# Side-chain replacements in a nanobody designed against a PepSY-like protein

The target is a PepSY-like domain-containing protein from Alistipes putredinis, possibly a single domain of it.

Target sequence: MKGAVAPQELPGEARSFIAQHYPEENPVLVIKTLDELAVTYKVVFADGTQVKFRRNGMWREIKSRSRAVPSAVVPAQIADYVARNFPGTFLVGIEHTCREWEVKLNNTIELTFDDKRFALKEYDD

The site centers on the target's acidic C-terminal strand, K121 to D124, and the terminal residue D125. Around them lie strand residue E110, loop residues F86, R117 and L120, and helical residues Y81, R84 and N85.

Starting nanobody: QVQLVETGGGLVQAGGSLRLSCAASGNSFSSYTFGWFRQAPGKQRELVAAISRRGNPVYADSVKGRFTISRDNTKGSVYLQMNSLKPEDTAVYYCAAGLGRMSESRVDYWGRGTQVTVSS

The two are predicted to dock like this:
């Protein structure tokens, strides 16, 4: 089941995250998804930026067309790797799933890193 | 069908260099992303370097600055120049090809591997 909900239905952690990293931006759409095992929230901003939150309000995935993801959500090891290997780029997407980090760069490159050691596992250009 | 044959492995002293070659037979070489993986005894196979169809390389942190991957679309070959070799680089090195994302689980074709041994 999924449907649009008011922004006030977002968990407090998600509302705090938005206030901190997307100040003065109002979501144009908030979608609550309830499936058999999980509740998730997807927040959409006017420029098409999407942030997905878990039930507890912790972010899970950020996707933007052209602007950087907030630097605070990027592990230092990944930020350093990107700076060394792809100078002049920035992250437009990041997802933290079970055991992995996946990032997308503004030059369309995608990288997947192991959650614990941050070893490069996947590369898509 | 693509076949990958690695050459250039061997025994080398620490600090030395080797150049691995991977000859790809079959058509559509330019459509593949290529990678070099390595597996040391008792370890999981790990990505060392990959090079996209567009020629853009990536490297594991453990080899960055020492290894260089390259491809020659005219000759249908992929190379791994390995400099400043360390005993920790000792492994069987495998050439890999995939039409999309380069990851161990999504490799379409594997070579048989070539042994690299770095002595102290």
């Amino acid at each position: 089941m999924k449907g649009a909900v008011a922004p006030q239905e977002l968990p407090g952690e998600a509302r705090s995250f938005i206030a901190q990293h997307y100040p003065e931006e109002n979501p144009v759409l908030v979608i609550k998804t309830l499936d058999e095992l999980a509740v998730t929230y997807k927040v959409v901003f006017a420029d098409g930026t999407q942030v997905k939150f878990r039930r507890n309000g912790m972010w899970r995935e950020i996707k933007s067309r052209s602007r950087a993801v907030p630097s605070a959500v990027v592990p230092a090891q990944i930020a350093d790797y990107v700076a060394r290997n792809f100078p002049g780029t920035f992250l437009v997407g990041i997802e933290h799933t079970c055991r992995e980090w996946e990032v997308k760069l503004n030059n369309t490159i995608e990288l997947t890193f192991d959650d614990k050691r941050f070893a490069l596992k996947e590369y898509d250009d | 069908q693509v076949q990958l044959v690695e050459t250039g492995g061997g025994l080398v002293q620490a600090g030395g260099s080797l150049r691995l070659s991977c000859a790809a037979s079959g058509n559509s070489f330019s459509s593949y992303t290529f990678g070099w993986f390595r597996q040391a005894p008792g370890k999981q196979r790990e990505l060392v370097a990959a090079i996209s169809r567009r020629g853009n390389p990536v490297y594991a942190d453990s080899v960055k600055g020492r290894f260089t991957i390259s491809r020659d679309n005219t000759k249908g070959s992929v190379y791994l120049q390995m400099n400043s070799l360390k005993p920790e680089d000792t492994a069987v090195y495998y050439c890999a090809a995939g039409l999309g994302r380069m990851s161990e689980s999504r490799v379409d074709y594997w070579g048989r591997g070539t042994q690299v041994t770095v002595s102290s």

Numbering is sequential along each chain and follows no antibody scheme. The nanobody's CDR2 lies against target Y123 and D125, CDR3 runs along the strand, and framework residues reach L120 and the helix. Nothing here is measured: every structure and outcome comes from computational prediction. Each trial modifies the baseline, the best design so far, and is compared with it.

## Trial 1: N to H at position 56

Replacing N with H at position 56 in CDR2 gives a large predicted loss. The asparagine makes a backbone hydrogen bond to target Y123 and also hydrogen-bonds to D125. The variant has no reliable placement, perhaps because the larger ring cannot reproduce this geometry. The baseline is unchanged.

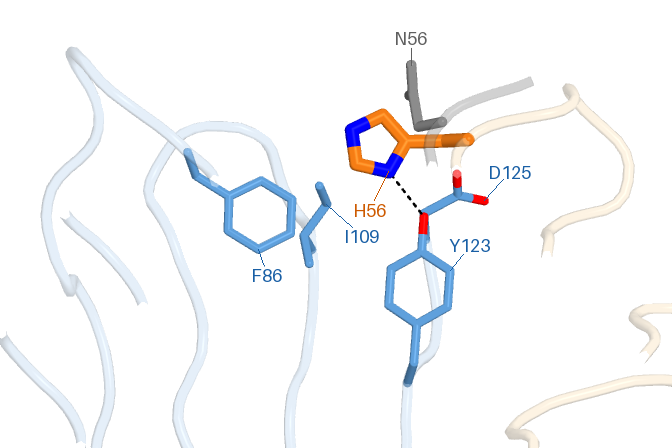
N to H at position 56, with the old side chain gray, the new one orange, and target F86, I109, Y123 and D125 blue. Each close-up shows one of several predicted models, with close polar atoms joined by dashes; the discussion ignores those that don't recur across predictions.

## Trial 2: S to K at position 52

S to K at position 52 in CDR2 is strongly disfavored by the calculation. The serine rests against target Y123 and D125 and hydrogen-bonds to the latter. Although lysine complements the local charge, no dependable complex emerges, suggesting too little room for a long side chain. Serine stays.

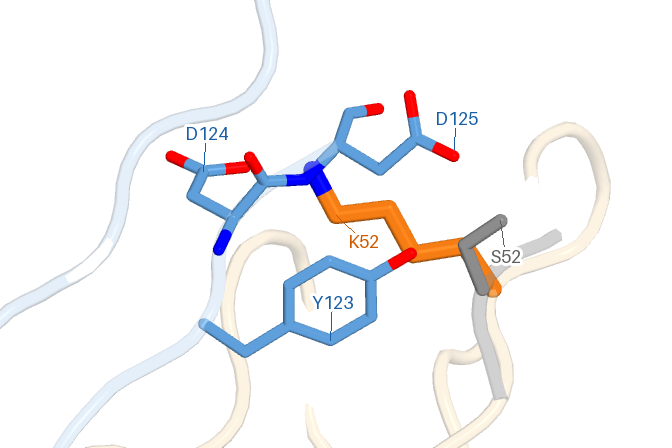
S to K at position 52, overlaid on the baseline pose beside target Y123, D124 and D125.

## Trial 3: R to D at position 54

R to D at position 54 in CDR2 is predicted to weaken binding greatly. Arginine forms a salt bridge with target D125, whereas the variant's position is uncertain. Aspartate plausibly turns that attraction into repulsion, and it is not kept.

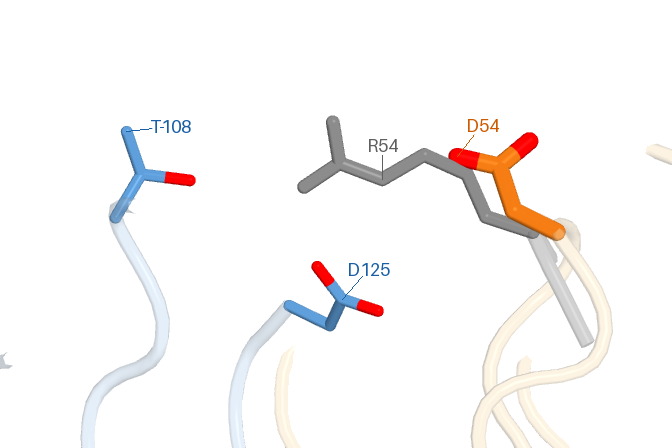
R to D at position 54, overlaid on the baseline pose beside target T108 and D125.

## Trial 4: I to W at position 51

With I to W at position 51 in CDR2, the nanobody is far less likely to bind, by the model. Isoleucine only grazes target Y123, so direct contacts do not explain why the variant finds no settled pose. The bulky indole may distort the base of the loop. Isoleucine is retained.

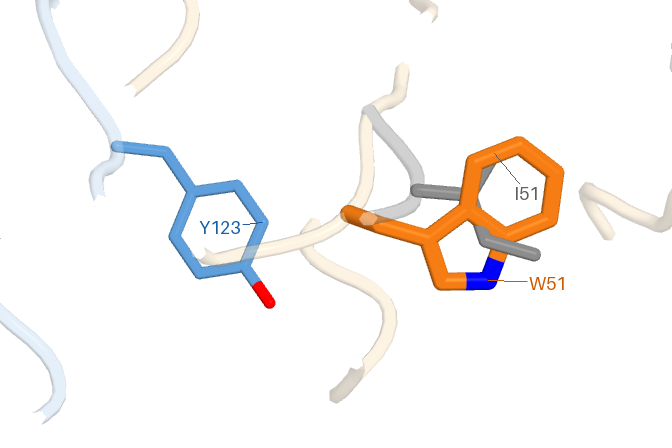
I to W at position 51, overlaid on the baseline pose beside target Y123.

## Trial 5: S to T at position 52

S to T at position 52 produces a large predicted loss. Threonine preserves the hydroxyl that serine offers to target D125, yet the complex becomes poorly defined. Together with the lysine result, this suggests that the space against Y123 and D125 cannot take even an added methyl group. The starting design remains the baseline.

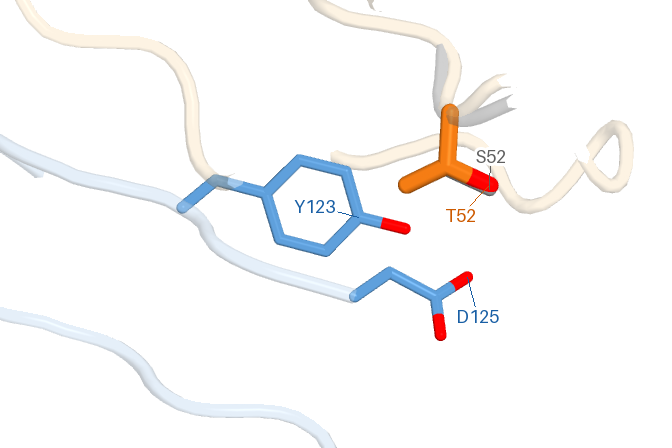
S to T at position 52, overlaid on the baseline pose beside target Y123 and D125.

## Trial 6: R to Y at position 54

R to Y at position 54 is favored by the calculation. The salt bridge to target D125 gives way to tyrosine packing against the same residue. A positive charge is therefore dispensable in the model, and a broad neutral ring may cover the end of the target chain better than flexible arginine or short, acidic aspartate. Y54 enters the baseline.

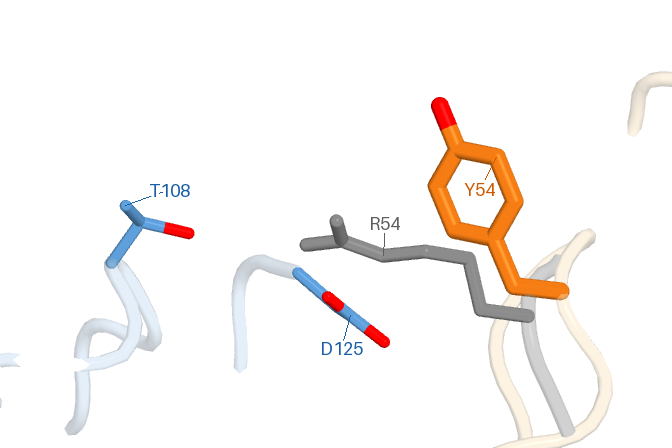
R to Y at position 54, with target T108 and D125.

## Trial 7: R to K at position 101

R to K at position 101 in CDR3 leaves predicted affinity about the same. Arginine forms salt bridges with target E110, E122 and D124, and lies against E122 and D124. Lysine keeps the bridge to E110 and the contact with D124, so the other interactions appear to add little. The baseline retains R101.

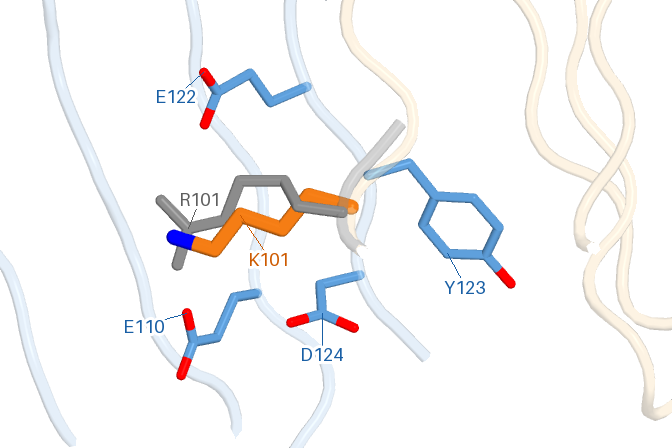
R to K at position 101, with target E110, E122, Y123 and D124.

## Trial 8: M to D at position 102

Predicted affinity decreases sharply with M to D at position 102 in CDR3. Methionine pairs with target Y123 through a hydrogen bond between their backbones, and the variant cannot be placed with confidence. That bond needs no particular side chain, so the effect may be indirect, through altered loop shape or added negative charge beside an acidic strand. M102 stays.

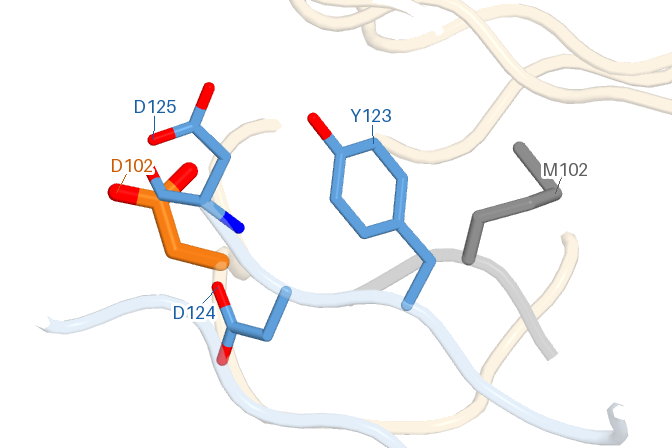
M to D at position 102, overlaid on the baseline pose beside target Y123, D124 and D125.

## Trial 9: S to A at position 52, R to T at 101, S to A at 103

Together, S to A at position 52, R to T at position 101 and S to A at position 103 are strongly disfavored by the calculation. They remove the hydroxyl that bonds to target D125 and the charge that pairs with E110, E122 and D124, and trim a side chain touching E122. No convincing complex results, and the individual effects cannot be separated. None is kept.

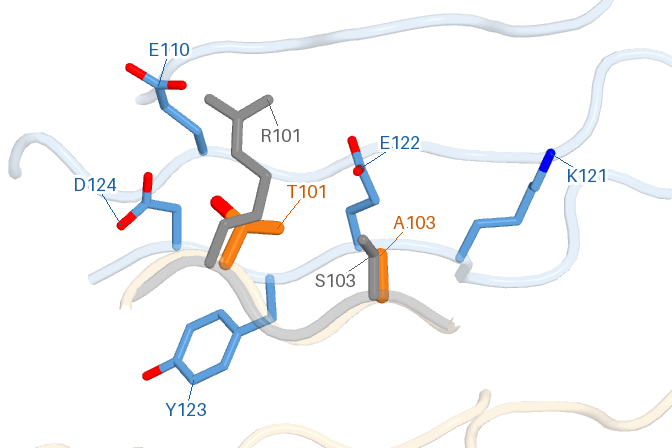
R to T at position 101 and S to A at position 103, overlaid on the baseline pose beside target E110 and K121 to D124.

## Trial 10: Y to S at position 59, R to L at 101, M to R at 102

Combining Y to S at position 59, R to L at position 101 and M to R at position 102 gives a large predicted loss. In the baseline, nanobody Y59 and M102 make backbone hydrogen bonds to target Y81 and Y123, respectively, while R101 meets the acidic cluster. The variant's pose is unresolved. Leucine may suit those carboxylates poorly, but any of the replacements could be responsible, and all are dropped.

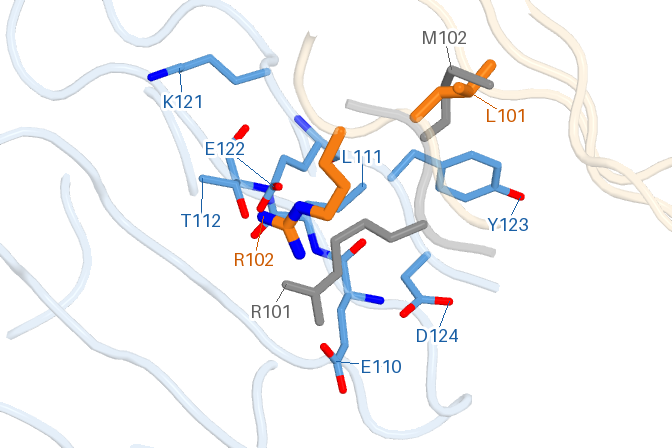
R to L at position 101 and M to R at position 102, overlaid on the baseline pose beside target E110 to T112 and K121 to D124.

## Trial 11: N to H at position 56

N to H at position 56, now alongside Y54, is again predicted to weaken binding greatly. Asparagine's hydrogen bonds to target Y123 and D125 give way to an uncertain placement. The neighboring tyrosine evidently does not compensate, and N56 remains.

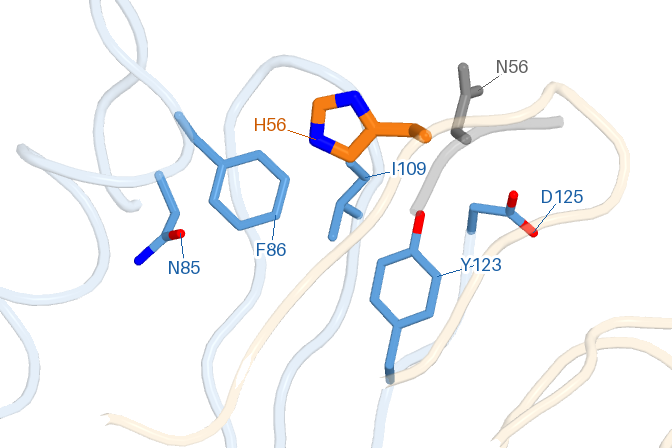
N to H at position 56, with target N85, F86, I109, Y123 and D125.

## Trial 12: V to A at position 107

V to A at position 107 in CDR3 yields a predicted gain. Neither residue touches the target consistently, so contacts offer no explanation. The smaller side chain might let the loop settle more easily against the strand. A107 is carried forward with Y54.

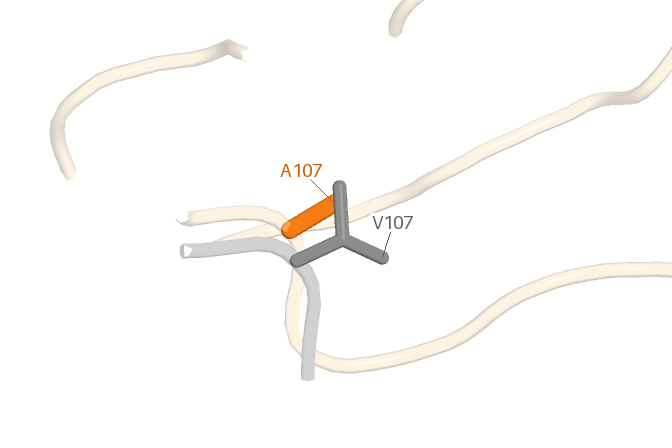
V to A at position 107, with no target residue near enough to draw.

## Trial 13: N to L at position 56, M to I at 102, E to R at 104

N to L at position 56, M to I at position 102 and E to R at position 104 make binding far less likely, by the model. Leucine lacks the amide suited to target D125, isoleucine adds branching beside the backbone bond to Y123, and arginine reverses a charge that lightly brushes K121. The variant has no well-defined pose. The histidine trials make position 56 a suspect, but do not establish the cause here. The baseline stands.

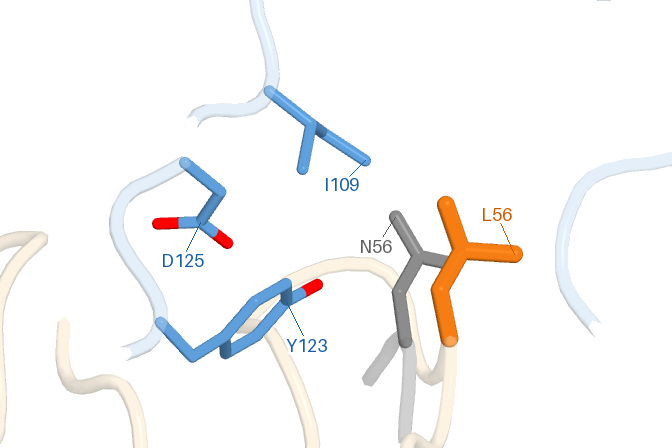
N to L at position 56, with target I109, Y123 and D125.

## Trial 14: R to K at position 101, S to K at 105, D to Q at 108

With R to K at position 101, S to K at position 105 and D to Q at position 108, predicted affinity increases. K101 still lies against target E122 and D124 but lacks arginine's salt bridges to E110 and D124. Positions 105 and 108 make no lasting target contact before or after. A more positive CDR3 may suit the acidic surface, although no single replacement can be credited, and K101 alone was neutral earlier. All three join the baseline.

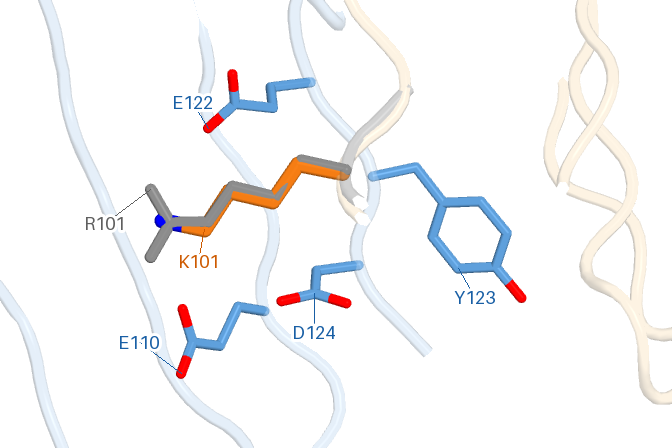
R to K at position 101, with target E110, E122, Y123 and D124.

## Trial 15: Y to E at position 54

Y to E at position 54 is strongly disfavored by the calculation. Where tyrosine rests on target D125, glutamate brings a like charge close to it. Repulsion is the likely cause, consistent with the aspartate result. Y54 is retained.

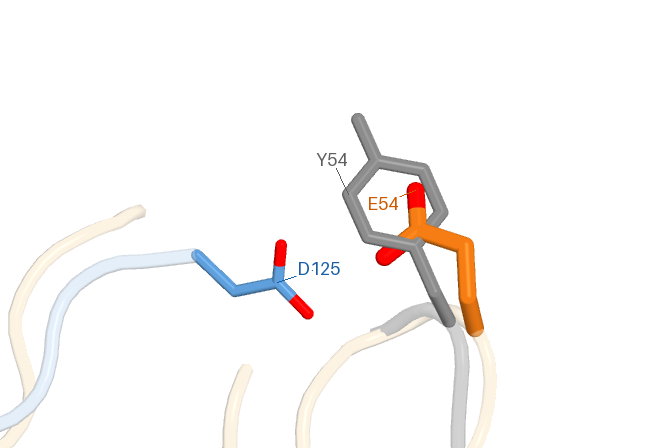
Y to E at position 54, with target D125.

## The resulting design and the target's preferences

The best design comes from trial 14 and carries Y54, K101, K105, A107 and Q108. It shows a large predicted gain over the start, with moderate confidence in its modelled interface.

Final sequence: QVQLVETGGGLVQAGGSLRLSCAASGNSFSSYTFGWFRQAPGKQRELVAAISRYGNPVYADSVKGRFTISRDNTKGSVYLQMNSLKPEDTAVYYCAAGLGKMSEKRAQYWGRGTQVTVSS

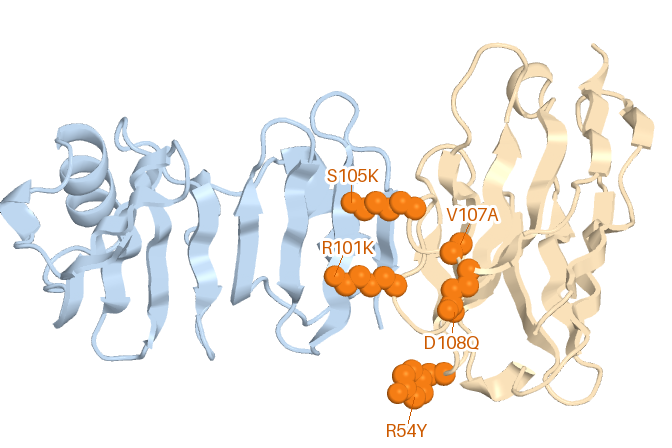
The whole final complex, with the target pale blue, the nanobody pale orange and side chains that differ from the start as orange spheres.

The predictions favor a closely fitted CDR2 around target Y123 and D125: a small serine at position 52, a hydrogen-bonding asparagine at 56, and tyrosine over arginine at 54. In the modelled complex, nanobody L47 and V58 provide hydrophobic contact with target L120, and V58 also meets F86 and Y123. Nanobody Y59, D61 and K64 make polar contacts with target Y81, R84 and N85, respectively. None of these supporting positions is tested alone.

In CDR3, the predictions favor keeping M102, whose backbone pairs with target Y123, along with either basic residue at 101, alanine at 107 and possibly a more positive loop overall. Nanobody S103 and R106 engage target E122 through a hydrogen bond and a salt bridge. The calculation disfavors acidic side chains at 54 and 102, added bulk at 51 and 52, and histidine at 56.